A tyrosine sits in a loop just past a helix on our target, a MIP18 family-like domain-containing protein from Chloroflexota. It shares the site with a histidine, two methionines and some acidic side chains, and our binder is a nanobody modelled against that surface.

Target sequence: MNTRDVEQKLRHVIDPELGIDIVSLGLVYGIEVEGEDVHIAMTTTSPQCPMGEALVGMVESVLEYGERDGTTSVEVVFDPPWDVRMADMAALRQLGLVPR

Starting nanobody: QVQLAESGGGLVQAGGSLRLSCAASGRIEDFFLMGWFRQAPGKERDFVAGIIWIGDTTYYADSVKGRFTITRDNYKNTLYLQMDSLKPEDTAVYYCKGDYLDYSLGRLTDVWGQGTLVTVSS

In silico complex, binder last:
């Protein structure tokens, strides 16, 4: 499993408040793959996000799902703070923050 | 507390078919991932098939691709595993698993059923 495969799996993790996947929102700050082991650096929309633990659980679940023997680790970071402008253009349009 | 209960296991001849059901006590759409796992005697519990609640994306172990089909029915609050072209190697206890999204606690909770035995005779 490579970084691209990991990214595609993470696109199934939908932020429950915004309804957009965490990759398109720019919440995934880093993906490291070492053999079968995967490390994710991610953030939430704010440090007080009530669904932060659930998001981490979803990331862990989607990456451990299937026939993989490696480990998954997730680090939640708040530096730099997330800003909605980190979202990709499609996500910004879905949020109504840019013209079509 | 959300619970899962499997049914539909039994004895079947090789080449035959069987459908497993997994009834949920809570809303099935509140699960992030649901799936089927199996454990043959003397072996580890292995992944069989899974489904993601958003977009109904499905995943299968290579050993069951093209023979097994996972579906869910939100109306009946039930997950299914249709097993066709069964082989003696498919003999195992089959477990339903759900990753339940608890909005009130803000976390994901693993829920497992108790298992149902499938025996495939040659």
């Amino acid at each position: 499993m490579n970084t691209r495969d990991v990214e595609q799996k993470l696109r199934h993790v939908i932020d429950p408040e915004l309804g957009i996947d965490i990759v398109s929102l720019g919440l995934v700050y880093g993906i490291e793959v070492e053999g079968e082991d995967v490390h994710i650096a991610m953030t939430t929309t704010s440090p007080q996000c009530p669904m932060g633990e659930a998001l981490v659980g979803m990331v862990e679940s989607v990456l451990e799902y299937g026939e993989r023997d490696g480990t998954t680790s997730v680090e939640v970071v708040f530096d730099p703070p997330w800003d909605v402008r980190m979202a990709d253009m499609a996500a910004l349009r879905q949020l109504g923050l840019v013209p079509r | 507390q959300v619970q899962l209960a499997e049914s539909g296991g039994g004895l079947v001849q090789a080449g035959g078919s069987l459908r497993l059901s997994c009834a949920a006590s809570g809303r099935i759409e509140d699960f992030f991932l649901m799936g089927w796992f199996r454990q043959a005697p003397g072996k580890e519990r292995d992944f069989v098939a899974g489904i993601i609640w958003i977009g109904d994306t499905t995943y299968y172990a290579d050993s069951v691709k093209g023979r097994f089909t996972i579906t869910r029915d939100n109306y009946k609050n039930t997950l299914y595993l249709q097993m066709d072209s069964l082989k003696p190697e498919d003999t195992a206890v089959y477990y339903c698993k759900g990753d339940y999204l608890d909005y009130s606690l803000g976390r994901l909770t693993d829920v497992w059923g108790q298992g149902t035995l499938v025996t495939v005779s040659s």

Every structure and binding outcome here is computed, and none is measured. Numbering runs sequentially along each chain, without an antibody scheme, which makes that tyrosine target Y65. A script chooses the substitutions, always in the binder, and each variant is compared with the baseline, the best design so far.

Problem: L101F puts an aromatic ring in CDR3, where the leucine rests against target M51 and M58. Does binding go down?

Solution: Yes, predicted binding falls sharply, and no reliable complex emerges. Phenylalanine is also hydrophobic, so the likely trouble is fitting a broad, rigid ring beside the methionines.

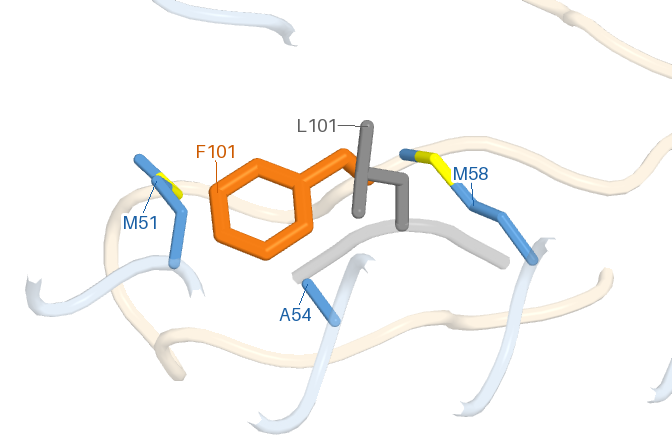
L101F beside target M51, A54 and M58, with the old side chain gray, the new one orange and target residues blue. In every panel, a dashed line is a polar contact in that particular model; the text follows the consensus of the predictions, so the two can differ.

Problem: L108P replaces a CDR3 leucine lying over target G57 and M58. Does this variant bind better or worse?

Solution: Neither, the prediction is about level, so leucine stays. Proline covers the same residues. Elsewhere, gains such as a salt bridge from binder K97 to target E64 may offset losses such as the backbone hydrogen bond from binder G106 to target A54.

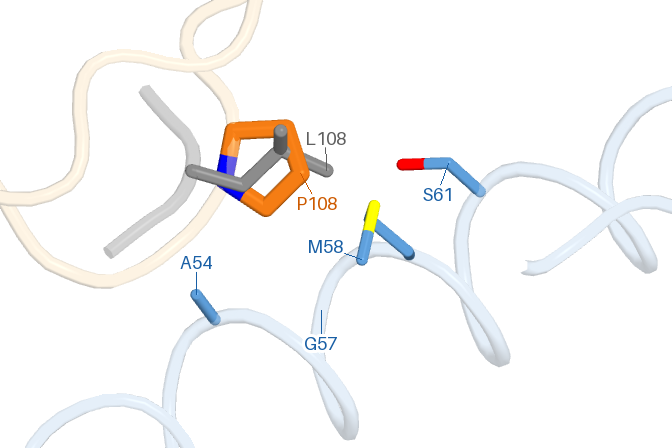
L108P beside target A54, G57, M58 and S61.

Problem: T57S removes a methyl group from a CDR2 threonine that grazes target H12. Is the change neutral?

Solution: Yes, it is predicted to be neutral. Serine hydrogen bonds to target H12, but the new bond brings no clear benefit, and the baseline stands.

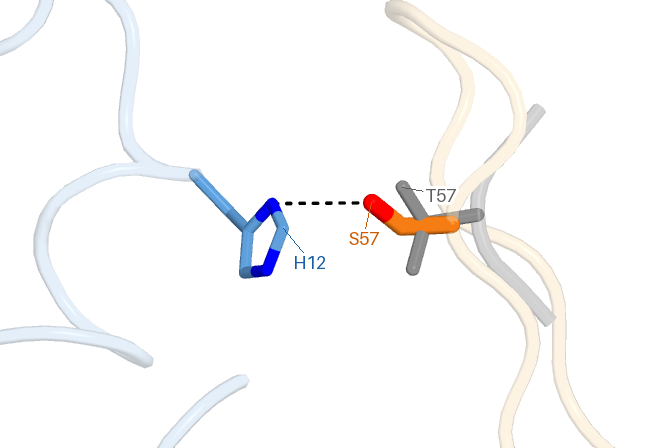
T57S beside target H12.

Problem: L33W enlarges a CDR1 leucine that leans on target Y65. Can we order it without worrying about losing binding?

Solution: No, binding is expected to drop. The nanobody has no dependable placement, perhaps because tryptophan needs more room than the tyrosine leaves.

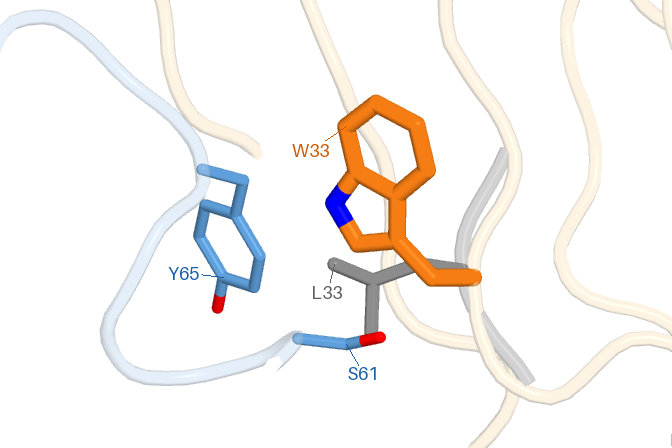
L33W beside target S61 and Y65.

Problem: M34I/L108Y changes a CDR1 methionine whose backbone hydrogen bonds to target Y65, plus the leucine over target G57 and M58. Is binding up, down or flat?

Solution: Down, in the prediction, with the bound arrangement uncertain. Tyrosine may be too bulky against the helix, or isoleucine may disturb the backbone bond, and this pair cannot separate the two.

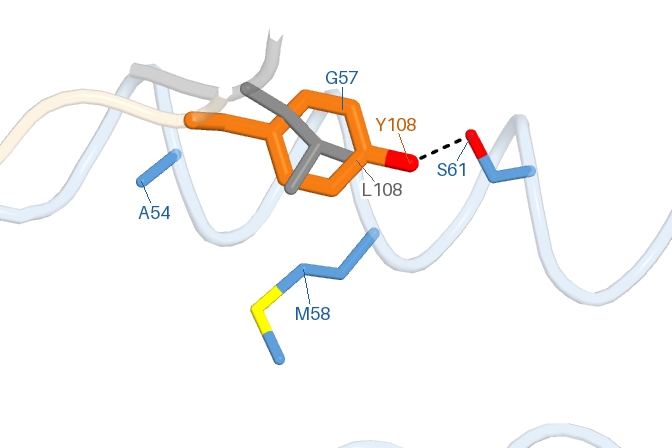
L108Y beside target A54, G57, M58 and S61.

Problem: G50R/G106I replaces two glycines. Binder G50 in CDR2 brushes target Y65, while G106 in CDR3 shares a backbone hydrogen bond with target A54. Would switching improve our binder?

Solution: No, it is a large predicted setback, with no convincing complex. Both substitutions add bulk close to the target, and arginine adds a charge that may be hard to bury.

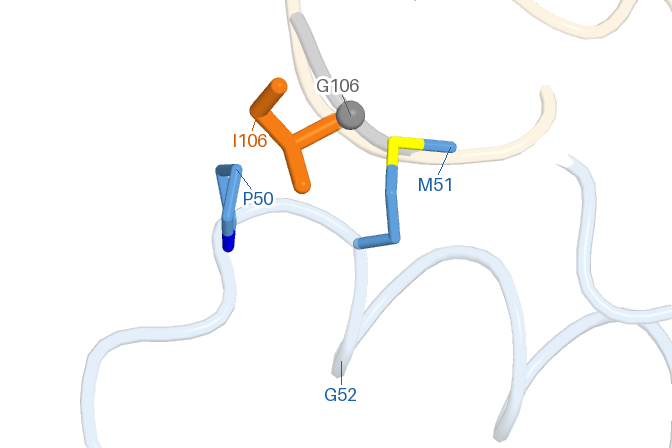
G106I beside target P50, M51 and G52.

Problem: I54W/L101Y puts aromatics in place of the CDR2 isoleucine touching target I14 and the leucine touching target M51 and M58. Does binding fall?

Solution: Yes, computed binding falls steeply, and the interface is unresolved. The resemblance to L101F suggests that rings fit poorly at binder position 101, though tryptophan may contribute.

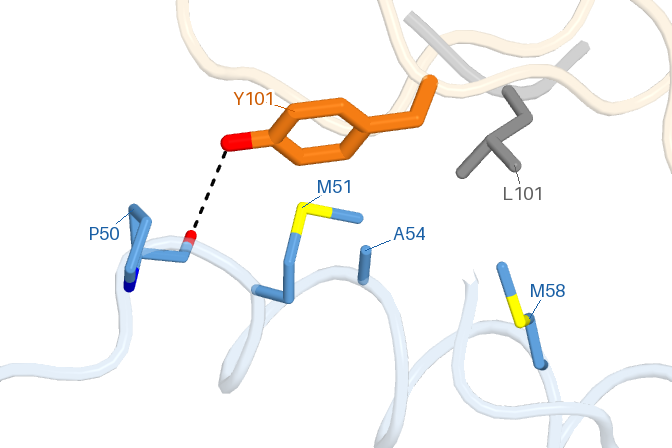
L101Y beside target P50, M51, A54 and M58.

Problem: F32L/L105Q alters a CDR1 phenylalanine spanning target H12, V13, M58 and V62, and a CDR3 leucine with no consistent partner. Is the variant better or worse?

Solution: Worse, as modelled, and its placement is unreliable. Losing a ring that bridges two stretches of the target is the likelier cause, but the glutamine cannot be excluded.

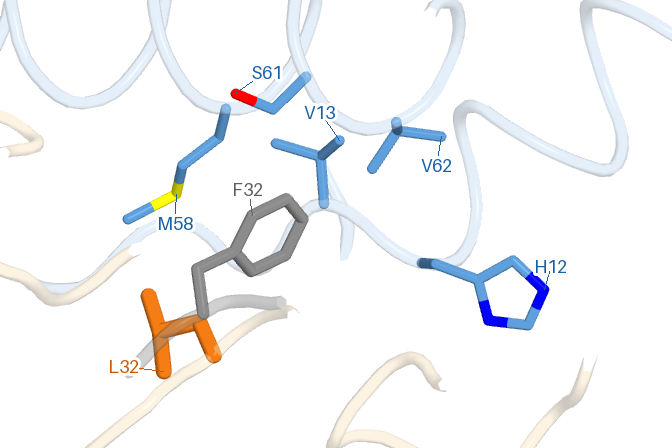
F32L beside target H12, V13, M58, S61 and V62.

Problem: G35Y/I52V enlarges a CDR1 glycine that skims target Y65 and shortens a CDR2 isoleucine resting on target H12. Is that neutral for binding?

Solution: No, it is predicted to be very detrimental, leaving no trustworthy complex. The added tyrosine plausibly competes for space with target Y65, while valine may cover the histidine less well.

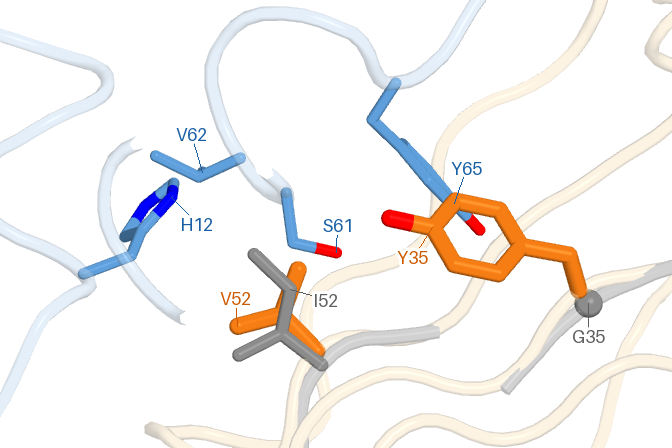
G35Y/I52V laid onto the earlier design's pose, with target H12, S61, V62 and Y65.

Problem: G106I now comes alone, replacing the glycine whose backbone bonds to target A54. Can we make it without sacrificing binding?

Solution: No, predicted binding drops, and no clear binding mode appears. Isoleucine branches right beside the backbone, which may restrict the shape this loop can take.

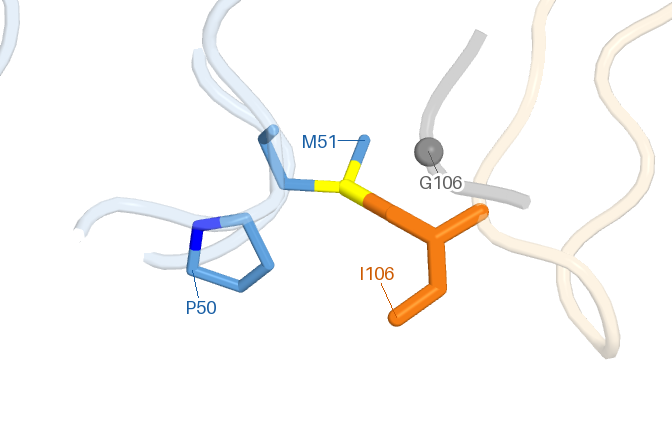
G106I beside target P50 and M51.

Problem: L101I moves the branch point of the side chain touching target M51 and M58. Up, down or flat?

Solution: Flat, by prediction, so the starting design is still the baseline. Isoleucine keeps target M58 and loses M51, suggesting that a compact aliphatic group serves here without reaching both.

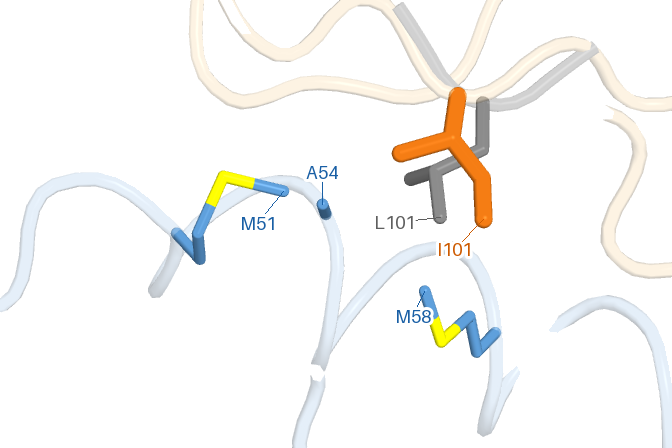
L101I beside target M51, A54 and M58.

Problem: L33I/I54R reshapes the leucine against target Y65 and replaces the isoleucine against target I14 with a charged residue. Would this swap improve on the baseline?

Solution: Yes, it is a large predicted improvement, and both substitutions carry forward. Binder I33 reaches target V62 as well as Y65, and binder F32 picks up target S61. The arginine still lies against target I14, presumably using its hydrocarbon stem. A closer CDR1 fit could explain the gain, but neither substitution is tested alone.

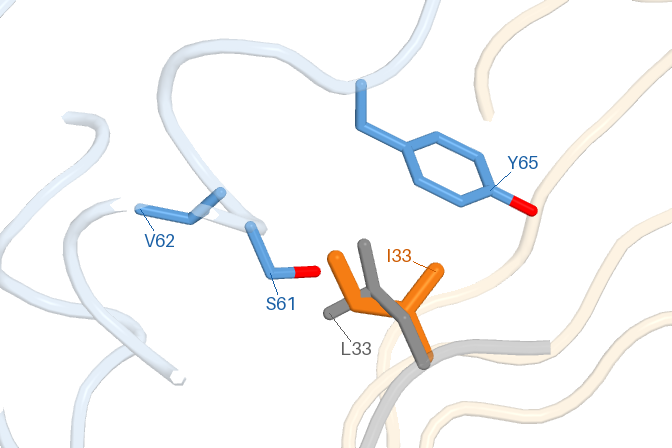
L33I beside target S61, V62 and Y65.

Problem: G55D adds an acidic side chain at a CDR2 glycine with no regular target contact. Does binding go down?

Solution: No, predicted binding goes up instead, and G55D joins the baseline. Aspartate hydrogen bonds to target H12. A carboxylate is a good acceptor for a histidine ring NH, which probably accounts for the benefit.

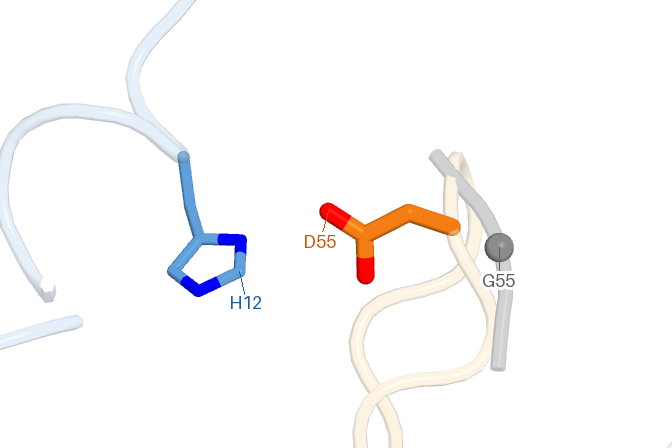
G55D beside target H12.

Problem: F32S/L101I removes the ring covering target H12, V13, M58, S61 and V62, and changes the leucine that now rests on target M51. Does it bind better or worse?

Solution: Far worse, according to the prediction. Serine makes no lasting contact, while isoleucine shifts to target M58. Since L101I alone is neutral on the earlier baseline, the missing phenylalanine is the likely cause.

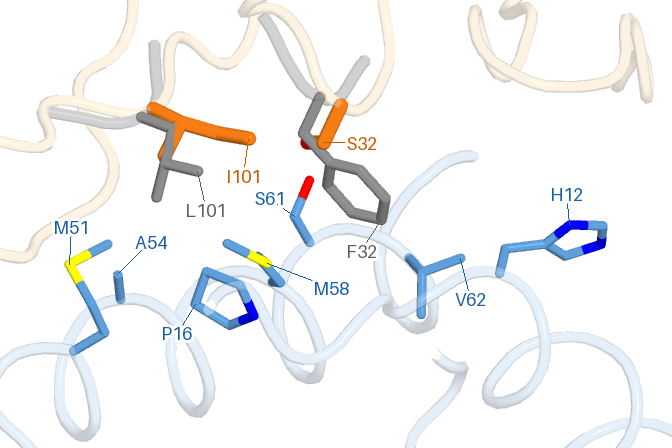
F32S/L101I with target residues including H12, M51, M58, S61 and V62.

Problem: R54K/L101V exchanges the arginine on target I14 for lysine and trims the leucine on target M51. Is this a neutral change?

Solution: Yes, computed binding is about the same, and the baseline stays. Lysine loses steady contact, and valine only grazes target M51, A54 and M58. The thinner contacts do not explain the level result.

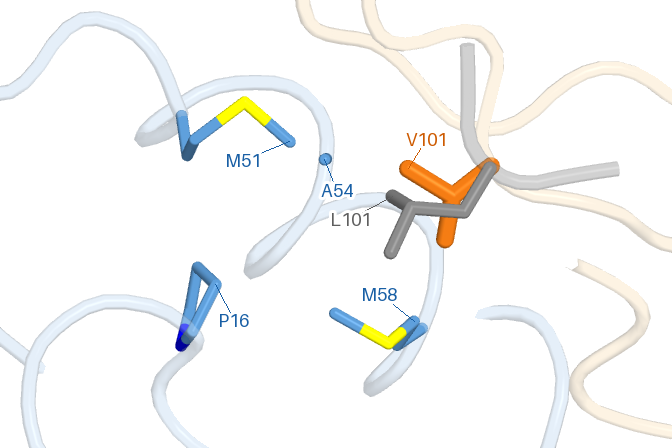
L101V with target P16, M51, A54 and M58.

Problem: L105M changes a CDR3 leucine that has no stable hold on the target. Can we order it without risking binding?

Solution: Yes, binding is expected to hold steady, though the variant is not adopted. Methionine finds no regular partner either, consistent with a position outside the interface.

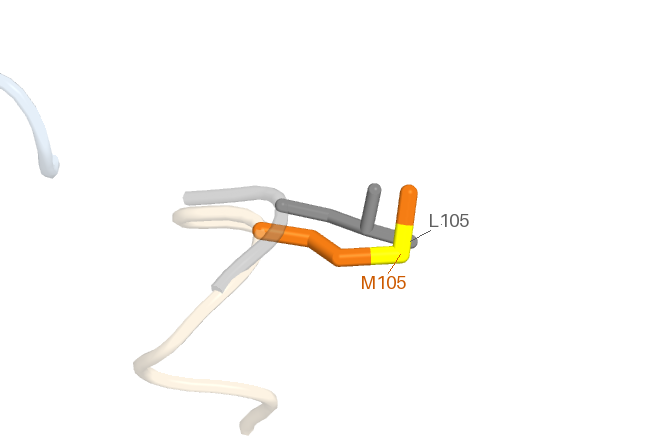
L105M, with no target residue near enough to draw.

Problem: I33W/K97F puts rings in place of the isoleucine against target V62 and Y65 and a CDR3 lysine in light contact with that tyrosine. Is binding up, down or flat?

Solution: Far down, as predicted, with no credible bound arrangement. Crowding around target Y65 would fit both this result and L33W, although replacing the lysine may add its own cost.

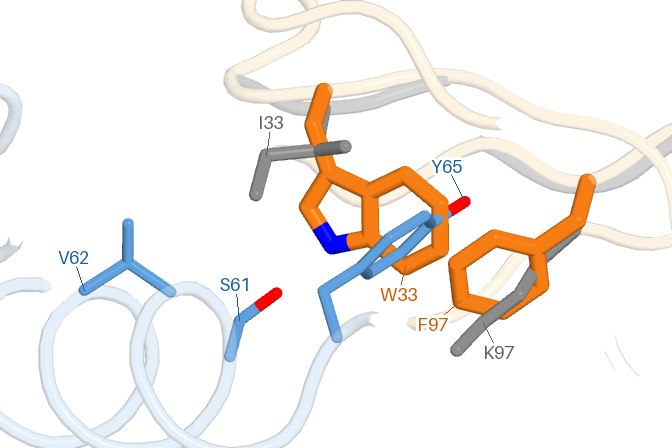
I33W/K97F laid onto the earlier design's pose, with target S61, V62 and Y65.

Problem: W53I/L101V shrinks a CDR2 tryptophan without a consistent target contact, along with the leucine on target M51. Would switching give us a better binder?

Solution: Yes, the prediction improves, and this becomes the baseline. Binder V101 settles against target M58, while binder I53 has no steady partner. Binder Y59 regains its original hydrogen bond to target H12, and binder K97 forms a salt bridge with target E64. L101V is level when paired with R54K, so W53I may help indirectly, but its share is not isolated.

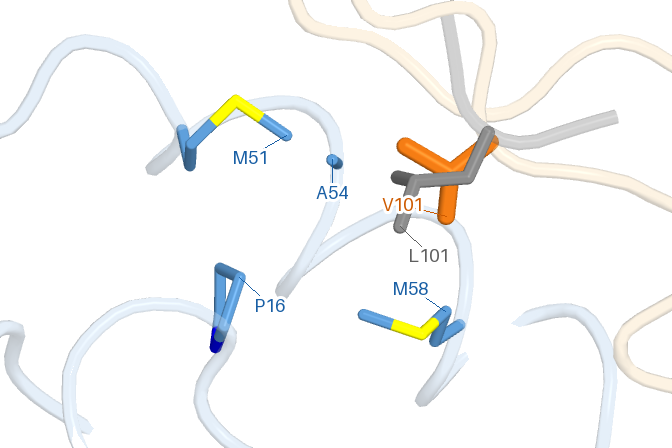
L101V with target P16, M51, A54 and M58.

Problem: G106L/L108I replaces the glycine bonded to the backbone of target A54 and the leucine over target G57 and M58. Does binding decline?

Solution: No, it stays level in the prediction, and neither substitution is kept. Binder L106 trades the backbone bond for contact with target P50 and M51, while binder I108 keeps the old partners. Leucine branches farther from the backbone than isoleucine, which may explain the contrast with G106I, although the surrounding sequence also differs.

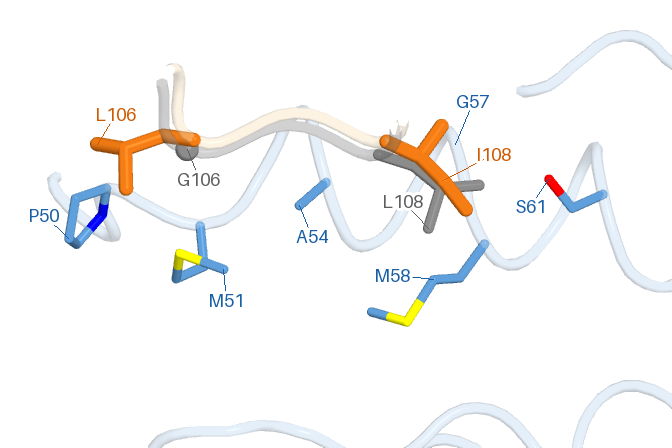
G106L/L108I with target P50, M51, A54, G57, M58 and S61.

The best design overall is L33I/W53I/I54R/G55D/L101V, with a confidently modelled interface and far better predicted binding than the start.

Its sequence: QVQLAESGGGLVQAGGSLRLSCAASGRIEDFFIMGWFRQAPGKERDFVAGIIIRDDTTYYADSVKGRFTITRDNYKNTLYLQMDSLKPEDTAVYYCKGDYVDYSLGRLTDVWGQGTLVTVSS

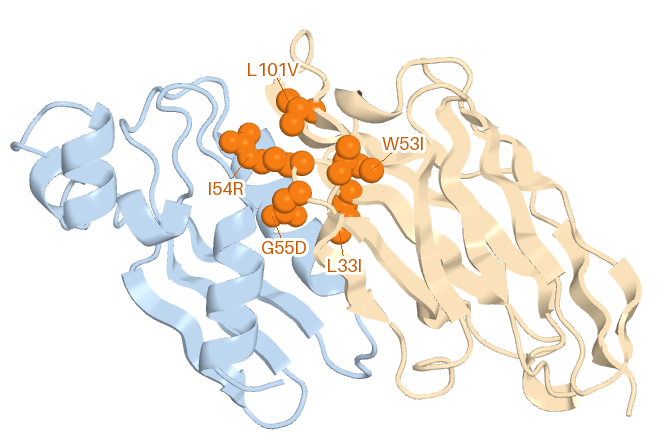
The whole final complex, with the target pale blue, the binder pale orange and side chains that differ from the start as orange spheres.

So what does this target want? The predictions favor a closely fitted hydrophobic center. Binder F32 spans target H12, V13, M58, S61 and V62, and both variants lacking that ring fare worse. Target Y65 is surrounded by binder I33, F37, F47, K97 and D99, with a medium aliphatic side chain preferred at position 33. Near the target methionines, leucine, isoleucine or valine suits binder position 101, and leucine, isoleucine or proline serves at 108, while binder Y103 covers target M51.

Around that center, the predictions favor polar partners, most clearly aspartate at binder position 55 for target H12. The best design also pairs binder Y59 with that histidine, binder K97 with target E64, and binder D99 with target S61 and Y65. Its R54 lies along target I14, and its G106 keeps a backbone bond to target A54.

The predictions argue against tryptophan at binder position 33, aromatics at 101 and isoleucine at 106. Large residues at binder positions 35 and 50, and rings at 54, 97 and 108, are also suspect, though that evidence comes only from paired substitutions.